User: My target is dynein axonemal light chain 1 from Hexamitidae, and my binder is a nanobody.

Target sequence: MSKATSCKDAIKAWAAKTGQKPEEAEVIKLFYQFPPIERMDASLSTLKGCVHLSLSSNNIDRIAGLNSLPNLKILSLGRNLIKRIEGLDGVKDTLEQLWISYNMIEKLAPLISLKRLRCLFIGNNLIASFGEVERLAELPDLQELVLIGNPLHQQHASTGNWRREVVRRLPGLKKLDGLPVTDDDRE

Starting nanobody: QVQLQESGGGLVQAGGSLRLSCAASGRPISYLAFGWYRQAPGKEREFVATINHYGSTNYADSVKGRFTISRDNAKNTVYLQMNSLKPEDTAVYYCAASDDELSSTSRSERWLDYWGQGTQVTVSS

Co-folded model of the target and the binder:
């Protein structure tokens, strides 16, 4: 078991376990592989029917292989080793939710191309300034955001202003950190 | 690898309250999202509530305002507080969990990876 599980083998094992055809399935979960997946690759492009792809709880450090997923709306990459948002241009016209908590991301500007994005779970990353959060205002449909567990949240948790500071920059937001945005948050 | 054990079911009069517990083992619940589902005799299992990794919740319309899903990471336990119970709430209640995150709109049981054995709730009129 010294070699990482390939995406191809994970898909094969998933198909054997579930009895489903990967090319037709809408929900494909390849999380928590043993040994962990380290590389996303072009074998993911065979998942043409996929609406929700999960690769969470692996050792992935680079987003790739997503250029032929015409139906993808939900991408889960939580609990990996990702430092940069990249490799999402092929799904930018369809992706509605990105679940990428528990990674090492510092910069949010690359997300602005995801114009359909409605939900961003990016808790427990390395976001340290409101300058990064302000870039998310360019996402016209963003409604649900999780930022808890980032250095920025820790820096402002004791001030009592955390929610107001985020909402002031993102006035279209409906939920922050699992709780609905309220009138108190908009003052 | 993840085991879920429900408890707290029983017989209660209409208008009463119960709190169901779902004790998880094999993994800290901070790595999991959870849902409650229920199945009345002769009916399909239906969605009741979910809570994701960050506390975002979702409820079936039939239980909104009466039921509250919550979790206690220190006790590795998820709860369903059920108030103002009605005879229509009579069912076996199942705790379920996912290794993946759930959005506030995730309701289908196909998103859940682990299931408990269920606990009976009976609401008498």
């Amino acid at each position: 078991m010294s070699k990482a599980t390939s995406c191809k083998d994970a898909i094969k094992a998933w198909a054997a376990k579930t009895g489903q055809k990967p090319e037709e399935a809408e929900v494909i979960k390849l999380f928590y592989q043993f040994p962990p997946i380290e590389r996303m690759d072009a074998s993911l492009s065979t998942l043409k029917g996929c609406v929700h792809l999960s690769l969470s709880s692996n050792n992935i450090d680079r987003i790739a292989g997503l250029n032929s997923l015409p139906n993808l709306k939900i991408l889960s990459l939580g609990r990996n080793l990702i430092k940069r948002i990249e490799g999402l241009d092929g799904v930018k016209d369809t992706l509605e939710q990105l679940w990428i908590s528990y990674n090492m991301i510092e910069k949010l500007a690359p997300l602005i191309s995801l114009k359909r994005l409605r939900c961003l779970f990016i808790g427990n990353n390395l976001i340290a300034s409101f300058g990064e959060v302000e870039r998310l205002a360019e996402l016209p449909d963003l409604q649900e955001l999780v930022l808890i567990g980032n250095p920025l949240h820790q820096q402002h948790a004791s001030t009592g202003n955390w929610r107001r500071e985020v909402v002031r920059r993102l006035p279209g937001l409906k939920k922050l950190d699992g709780l609905p945005v309220t009138d108190d948050d908009r003052e | 690898q993840v085991q879920l054990q429900e408890s707290g079911g029983g017989l209660v009069q209409a208008g009463g309250s119960l709190r169901l517990s779902c004790a998880a083992s094999g993994r800290p619940i901070s790595y999991l999202a959870f849902g409650w589902y229920r199945q009345a005799p002769g009916k399909e299992r239906e969605f009741v509530a979910t809570i994701n990794h960050y506390g975002s919740t979702n409820y079936a319309d039939s239980v909104k305002g009466r039921f509250t899903i919550s979790r206690d990471n220190a006790k590795n336990t998820v709860y369903l507080q059920m108030n103002s119970l009605k005879p229509e709430d009579t069912a076996v209640y199942y705790c379920a969990a996912s290794d993946d995150e759930l959005s506030s709109t995730s309701r289908s049981e196909r998103w859940l990876d682990y299931w408990g054995q269920g606990t009976q709730v009976t609401v008498s009129s």

What is the site like?

Model: It spans strands and adjoining loops of the target, mixing aromatic side chains (F31, W99, F121) with serines (S54, S76, S101) and basic residues (K29, R79, K175). The nanobody meets it mainly through CDR3. Numbering runs sequentially along each chain, with no antibody scheme. All structures and binding effects here are inferred by computation, not observed.

User: Binder S98, in CDR3, only grazes target K29. What does S98→K do?

Model: This mutant is predicted to bind far worse than the start, and it has no reliable pose. A long, positive side chain may crowd and repel target K29, though there are no contacts to confirm that.

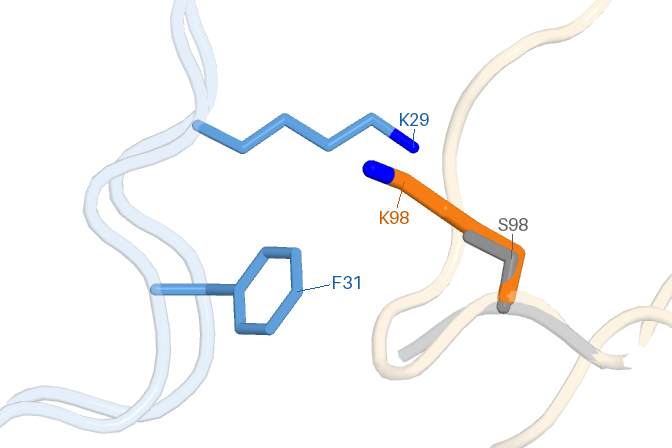
S98→K laid onto the earlier design's pose, with the old side chain gray, the new one orange, and target K29 and F31 blue. The close-ups each come from a single predicted structure, whose polar contacts are dashed; some don't hold up in repeat predictions, and the text doesn't count them.

User: In CDR1, Y31 rests against target R79. What about Y31→Q?

Model: The mutation is predicted to be harmless, but brings no gain. Glutamine makes no lasting target contact, which suggests that the tyrosine's packing contributes little.

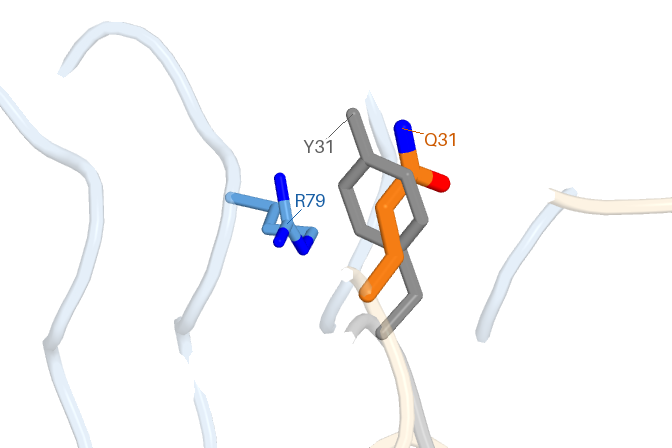
Y31→Q beside target R79.

User: And L112→Y, where the CDR3 leucine just brushes target K29?

Model: Predicted binding is about the same. Tyrosine also only brushes that lysine, so the position seems too peripheral for a ring to add anything.

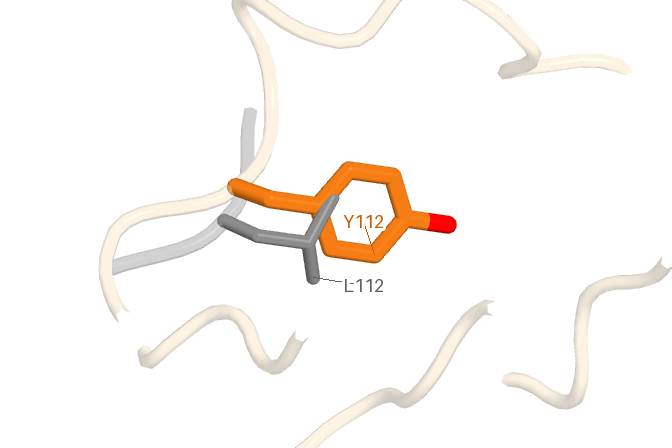
L112→Y, with no target residue near enough to draw.

User: Back at binder Y31, which lies against target R79, how does Y31→E fare?

Model: It comes out level with the start in the prediction. Glutamate hardly reaches the arginine, despite their opposite charges. As with glutamine, giving up the ring appears to cost little.

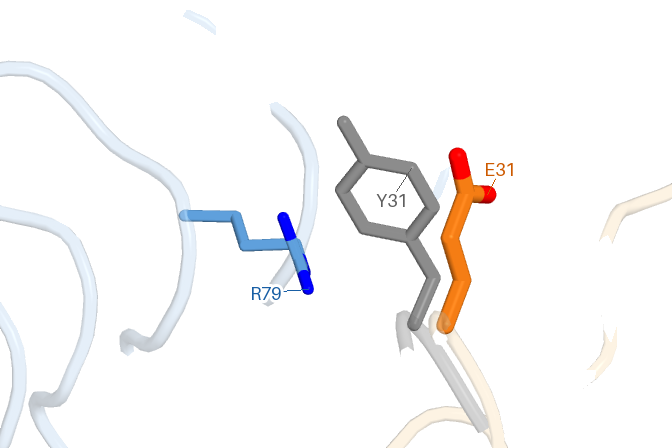
Y31→E next to target R79.

User: What if binder S98, with its faint contact to target K29, loses its side chain through S98→G?

Model: The prediction is essentially unchanged. Glycine has no steady target contact, while binder Y31 gains packing against target Y102. Serine and glycine are both tolerated where lysine is not, so small size or lack of positive charge may be what counts. The start remains the best design so far.

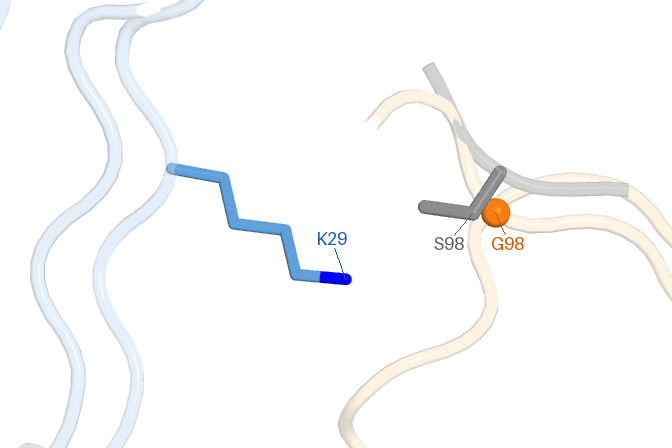
S98→G near target K29.

User: D113 in CDR3 lies against target K29 and F31 and forms a salt bridge with the lysine. What happens with D113→F?

Model: It is predicted to bind much more weakly, and the nanobody cannot be placed with confidence. Phenylalanine cannot pair with the lysine's charge, which is a plausible cause, although its bulk could also interfere.

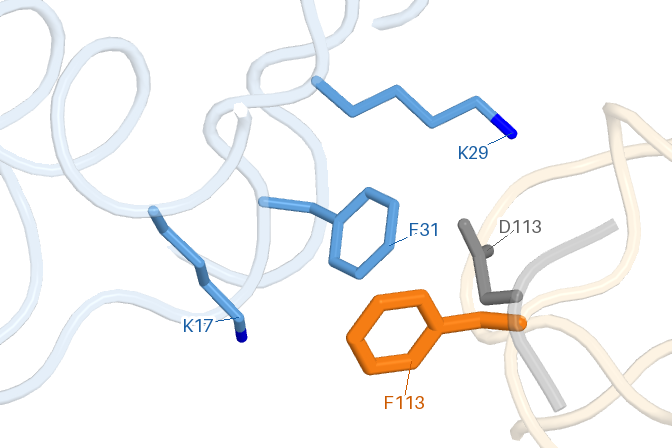
D113→F with target K17, K29 and F31.

User: D99 in CDR3 touches target F31, and its backbone hydrogen-bonds to target R79. How about D99→E?

Model: This mutant comes out ahead in the prediction and becomes the best design so far. Glutamate still sits against target F31, while the backbone bond to target R79 now comes from binder S30. The extra methylene may place the same charge more comfortably, but the contacts do not clearly explain the gain.

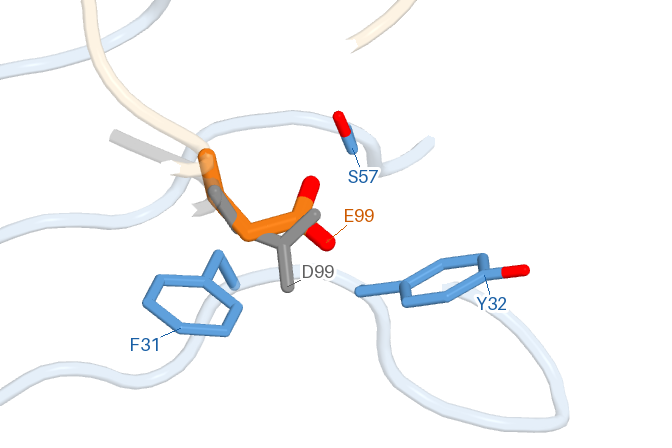
D99→E among target F31, Y32 and S57.

User: With E99 carried forward, what does H53→P do? That CDR2 histidine only skims target R79.

Model: It is predicted to bind better, so P53 joins E99 in the best design so far. Proline itself makes no steady target contact. Elsewhere, binder Y54 gains packing on target F121, binder S56 hydrogen-bonds to target K175, and the backbone bond to target R79 returns from binder S30 to E99. Binder S103 and W111 lose their packing on target F121 and I74, respectively. Proline restricts the backbone, so it may help by shaping CDR2 for its neighbours.

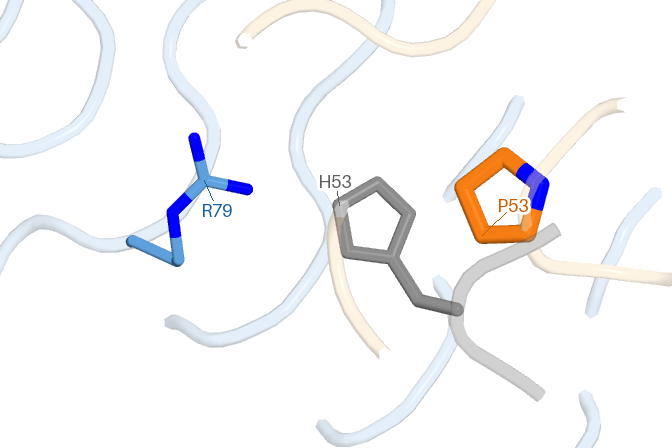
H53→P near target R79.

User: D100 in CDR3 hydrogen-bonds to target S54, S56 and S76, and nestles against target S76 and W99. What about D100→E?

Model: It underperforms the best design so far in silico. Glutamate keeps the serine bonds and the tryptophan contact. However, binder Y54 leaves target F121, binder S56 loses its bond to target K175, and binder W111 shifts from target V27 to I74. Fitting a longer acid into the same spot probably nudges the rest of the interface.

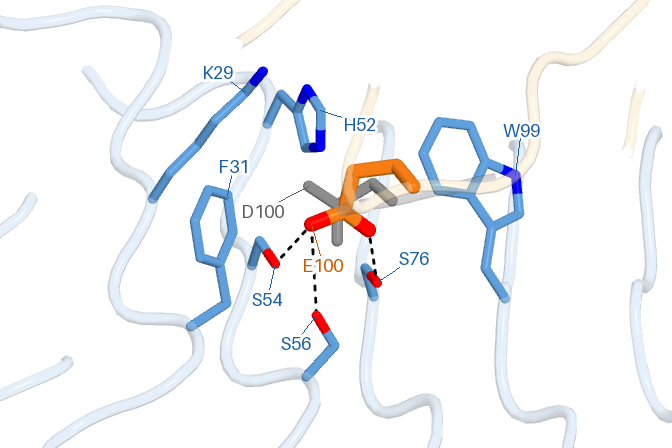
D100→E with target residues including S54, S56, S76 and W99.

User: Its neighbour E101 hydrogen-bonds to target S101 and leans on target F121. How does E101→F do?

Model: The mutation is predicted to be harmful. The ring contacts target F121 and V146 but cannot keep the hydrogen bond. Binder S103 also loses its bond to target Q97, and binder Y54 comes off target F121. Hydrophobic contact apparently does not repay the lost polar interactions.

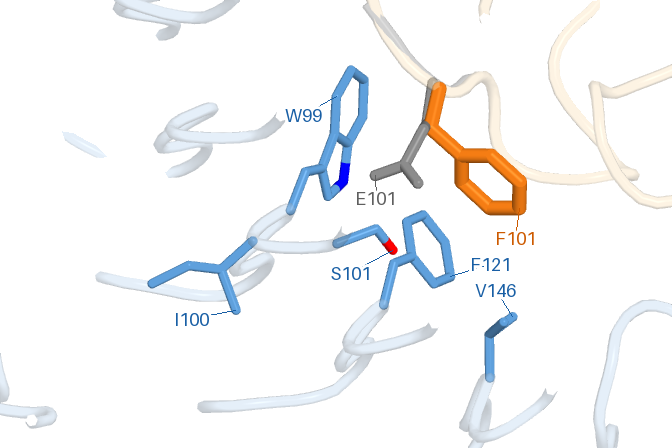
E101→F beside target W99, I100, S101, F121 and V146.

User: G55 in CDR2 makes glancing contact with target G178. What comes of G55→T?

Model: It comes out behind in the prediction. Threonine finds no stable partner, binder Y54 loses target F121, and binder W111 trades target V27 for I74. The loop may need a backbone shape that is easy for glycine and awkward for a branched residue.

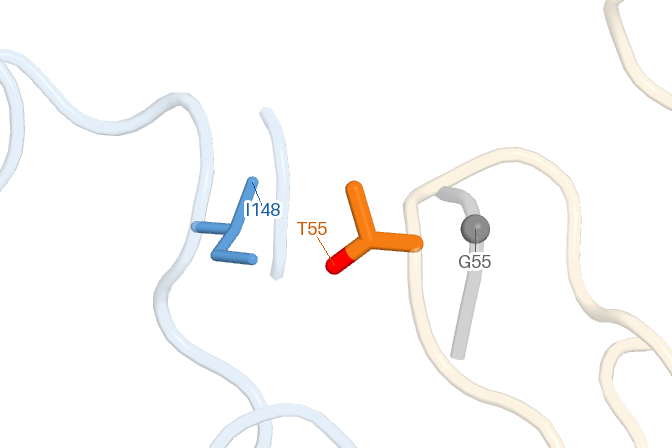
G55→T near target I148, with the old binder laid onto the new pose.

User: S103 in CDR3 hydrogen-bonds to target Q97. What is the effect of S103→G?

Model: In silico it performs about as well as the best design so far, which keeps its serine. Glycine only grazes target Q97, W99 and F121. The hydrogen bond seems dispensable, perhaps because water can satisfy the glutamine equally well.

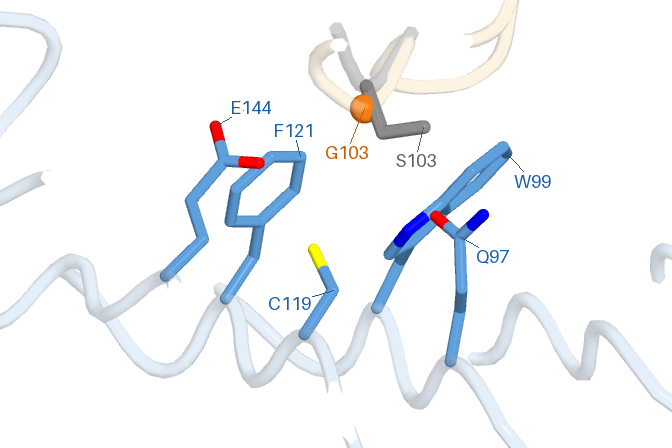
S103→G with target Q97, W99, C119, F121 and E144.

User: Binder S56, in CDR2, hydrogen-bonds to target K175 and sits against target G178. And S56→Y?

Model: This mutant is predicted to bind more weakly. Tyrosine spreads over target D177, G178 and L179 but gives up the lysine bond. Other contacts rearrange: binder Y31 gains a backbone bond to target R79, for example, while binder Y54 loses target F121. The large ring may displace CDR2, outweighing the surface it adds.

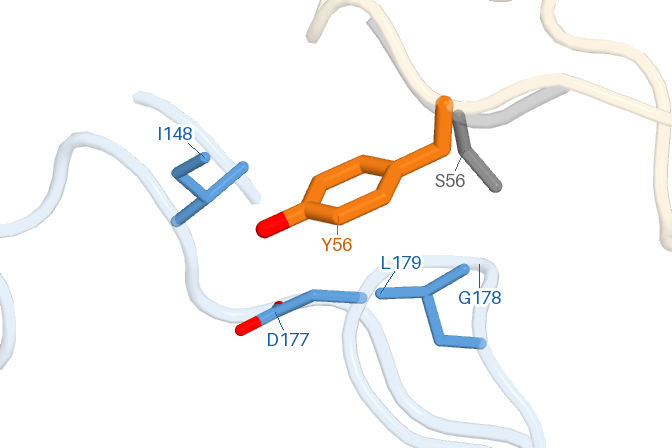
S56→Y by target I148, D177, G178 and L179, with the old binder laid onto the new pose.

User: Binder E99 touches target F31 and bonds through its backbone to target R79. What does E99→L give?

Model: It falls far behind in the prediction. Leucine retains the phenylalanine contact, but the backbone bond is gone. With aspartate workable and glutamate favored, a negative charge near target R79 probably matters more than hydrophobic packing.

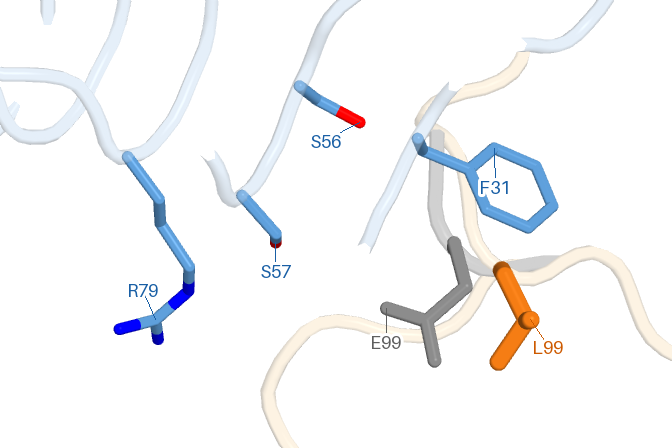
E99→L among target F31, S56, S57 and R79.

User: Y54 in CDR2 hydrogen-bonds to target S101 and lies on target F121, V146 and I148. How about Y54→W?

Model: Tryptophan is predicted to bind worse. It covers the same hydrophobic residues but loses the serine bond, and binder S56 lets go of target K175, among other shifts. Tyrosine likely suits this patch because it offers both a ring and a well-placed hydroxyl.

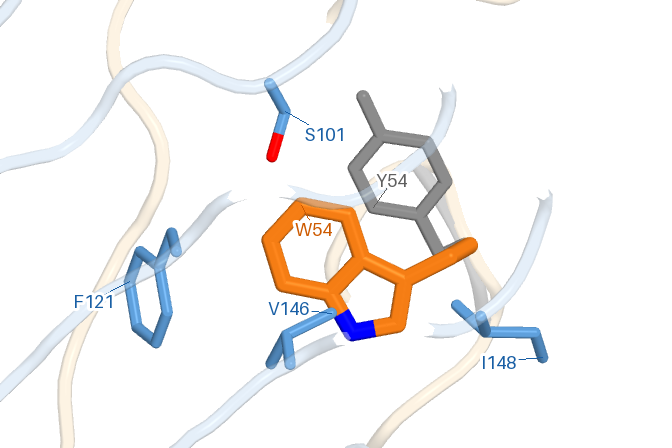
Y54→W against target S101, F121, V146 and I148, with the old binder laid onto the new pose.

User: S106 in CDR3 scarcely reaches target W99. What happens with S106→I?

Model: The mutant is predicted to bind more tightly, and I106 is carried forward with P53 and E99 in the best design so far. Isoleucine settles against target W99. Binder L102 and S103 now meet that ring too, and S103 also contacts target F121. The branched hydrocarbon seems to complete a small cluster around the tryptophan without sacrificing a polar bond.

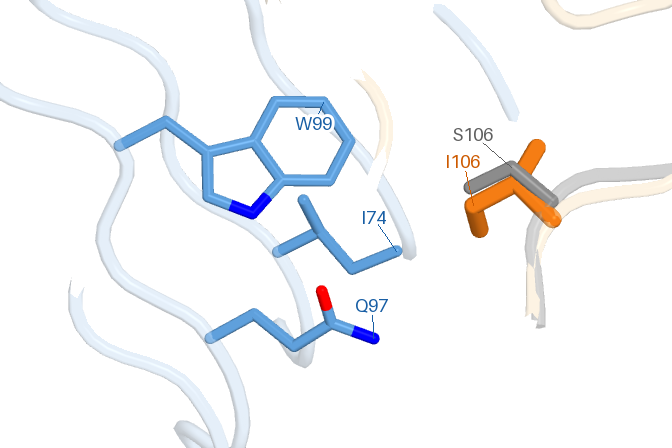
S106→I with target I74, Q97 and W99.

User: In that design, binder D113 has a salt bridge to target K29 and touches target F31. What about D113→M?

Model: It is predicted to be very harmful. Methionine keeps the phenylalanine contact, but target K29 loses this salt bridge, its salt bridge to binder D100 and its backbone hydrogen bond with binder W111. Since flexible methionine and rigid phenylalanine both fare so poorly, the missing charge is the likeliest shared cause.

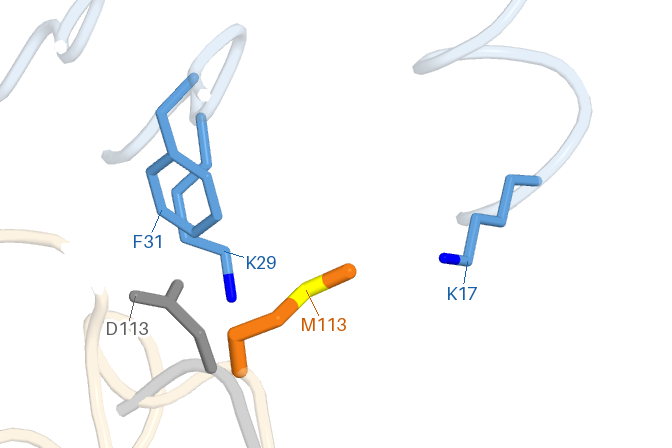
D113→M beside target K17, K29 and F31.

User: Binder D100 pairs with target K29, hydrogen-bonds to target S54, S56 and S76, and rests on target S76 and W99. How does D100→T compare?

Model: It underperforms by a wide margin in silico. Threonine retains only the tryptophan contact, and binder E99 loses a salt bridge to target R79. Threonine lacks the charge and glutamate adds length, so this spot appears to need both the carboxylate and the short reach of aspartate.

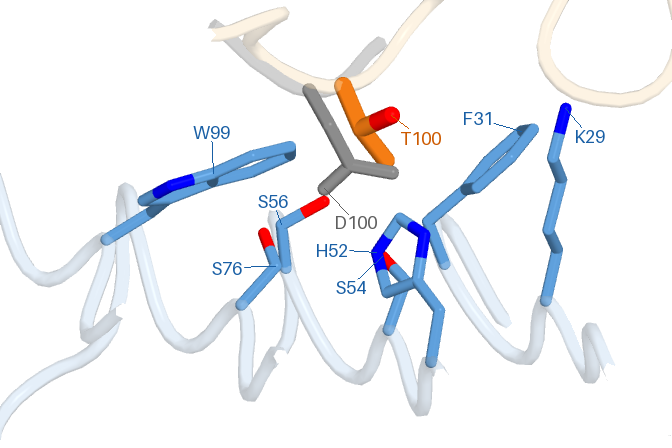
D100→T with target residues including K29, S54, S56, S76 and W99.

User: Which design ranks highest overall?

Model: The one carrying H53→P, D99→E and S106→I. It is predicted to bind far better than the start, with moderate confidence in the modelled interface.

Its sequence: QVQLQESGGGLVQAGGSLRLSCAASGRPISYLAFGWYRQAPGKEREFVATINPYGSTNYADSVKGRFTISRDNAKNTVYLQMNSLKPEDTAVYYCAASEDELSSTIRSERWLDYWGQGTQVTVSS

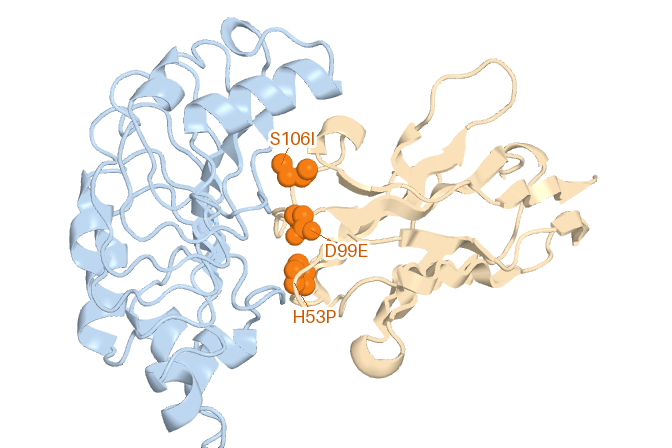
The whole final complex, with the target pale blue, the binder pale orange and side chains that differ from the start as orange spheres.

User: What does this target want from a binder?

Model: The predictions favor an acidic CDR3 facing target K29, R79 and the nearby serines. On the binder, that means aspartate at 100 and 113, and glutamate at 99 and 101. They also favor isoleucine at binder position 106, against target W99. In CDR2 they prefer proline at 53 and glycine at 55, probably for loop shape, with tyrosine at 54 and serine at 56 supplying hydrogen bonds. Binder S104, R110 and W111 also contact the target, but no mutant tests their importance. Binder positions 31, 103 and 112 tolerate the substitutions tried, and 98 accepts serine or glycine.

The largest predicted penalties come from replacing the binder's acids at 99, 100 or 113 with uncharged residues, or from placing lysine at 98. The predictions also argue against lengthening the acid at 100, putting threonine at 55, and trading a hydrogen bond for aromatic bulk at 54, 56 or 101.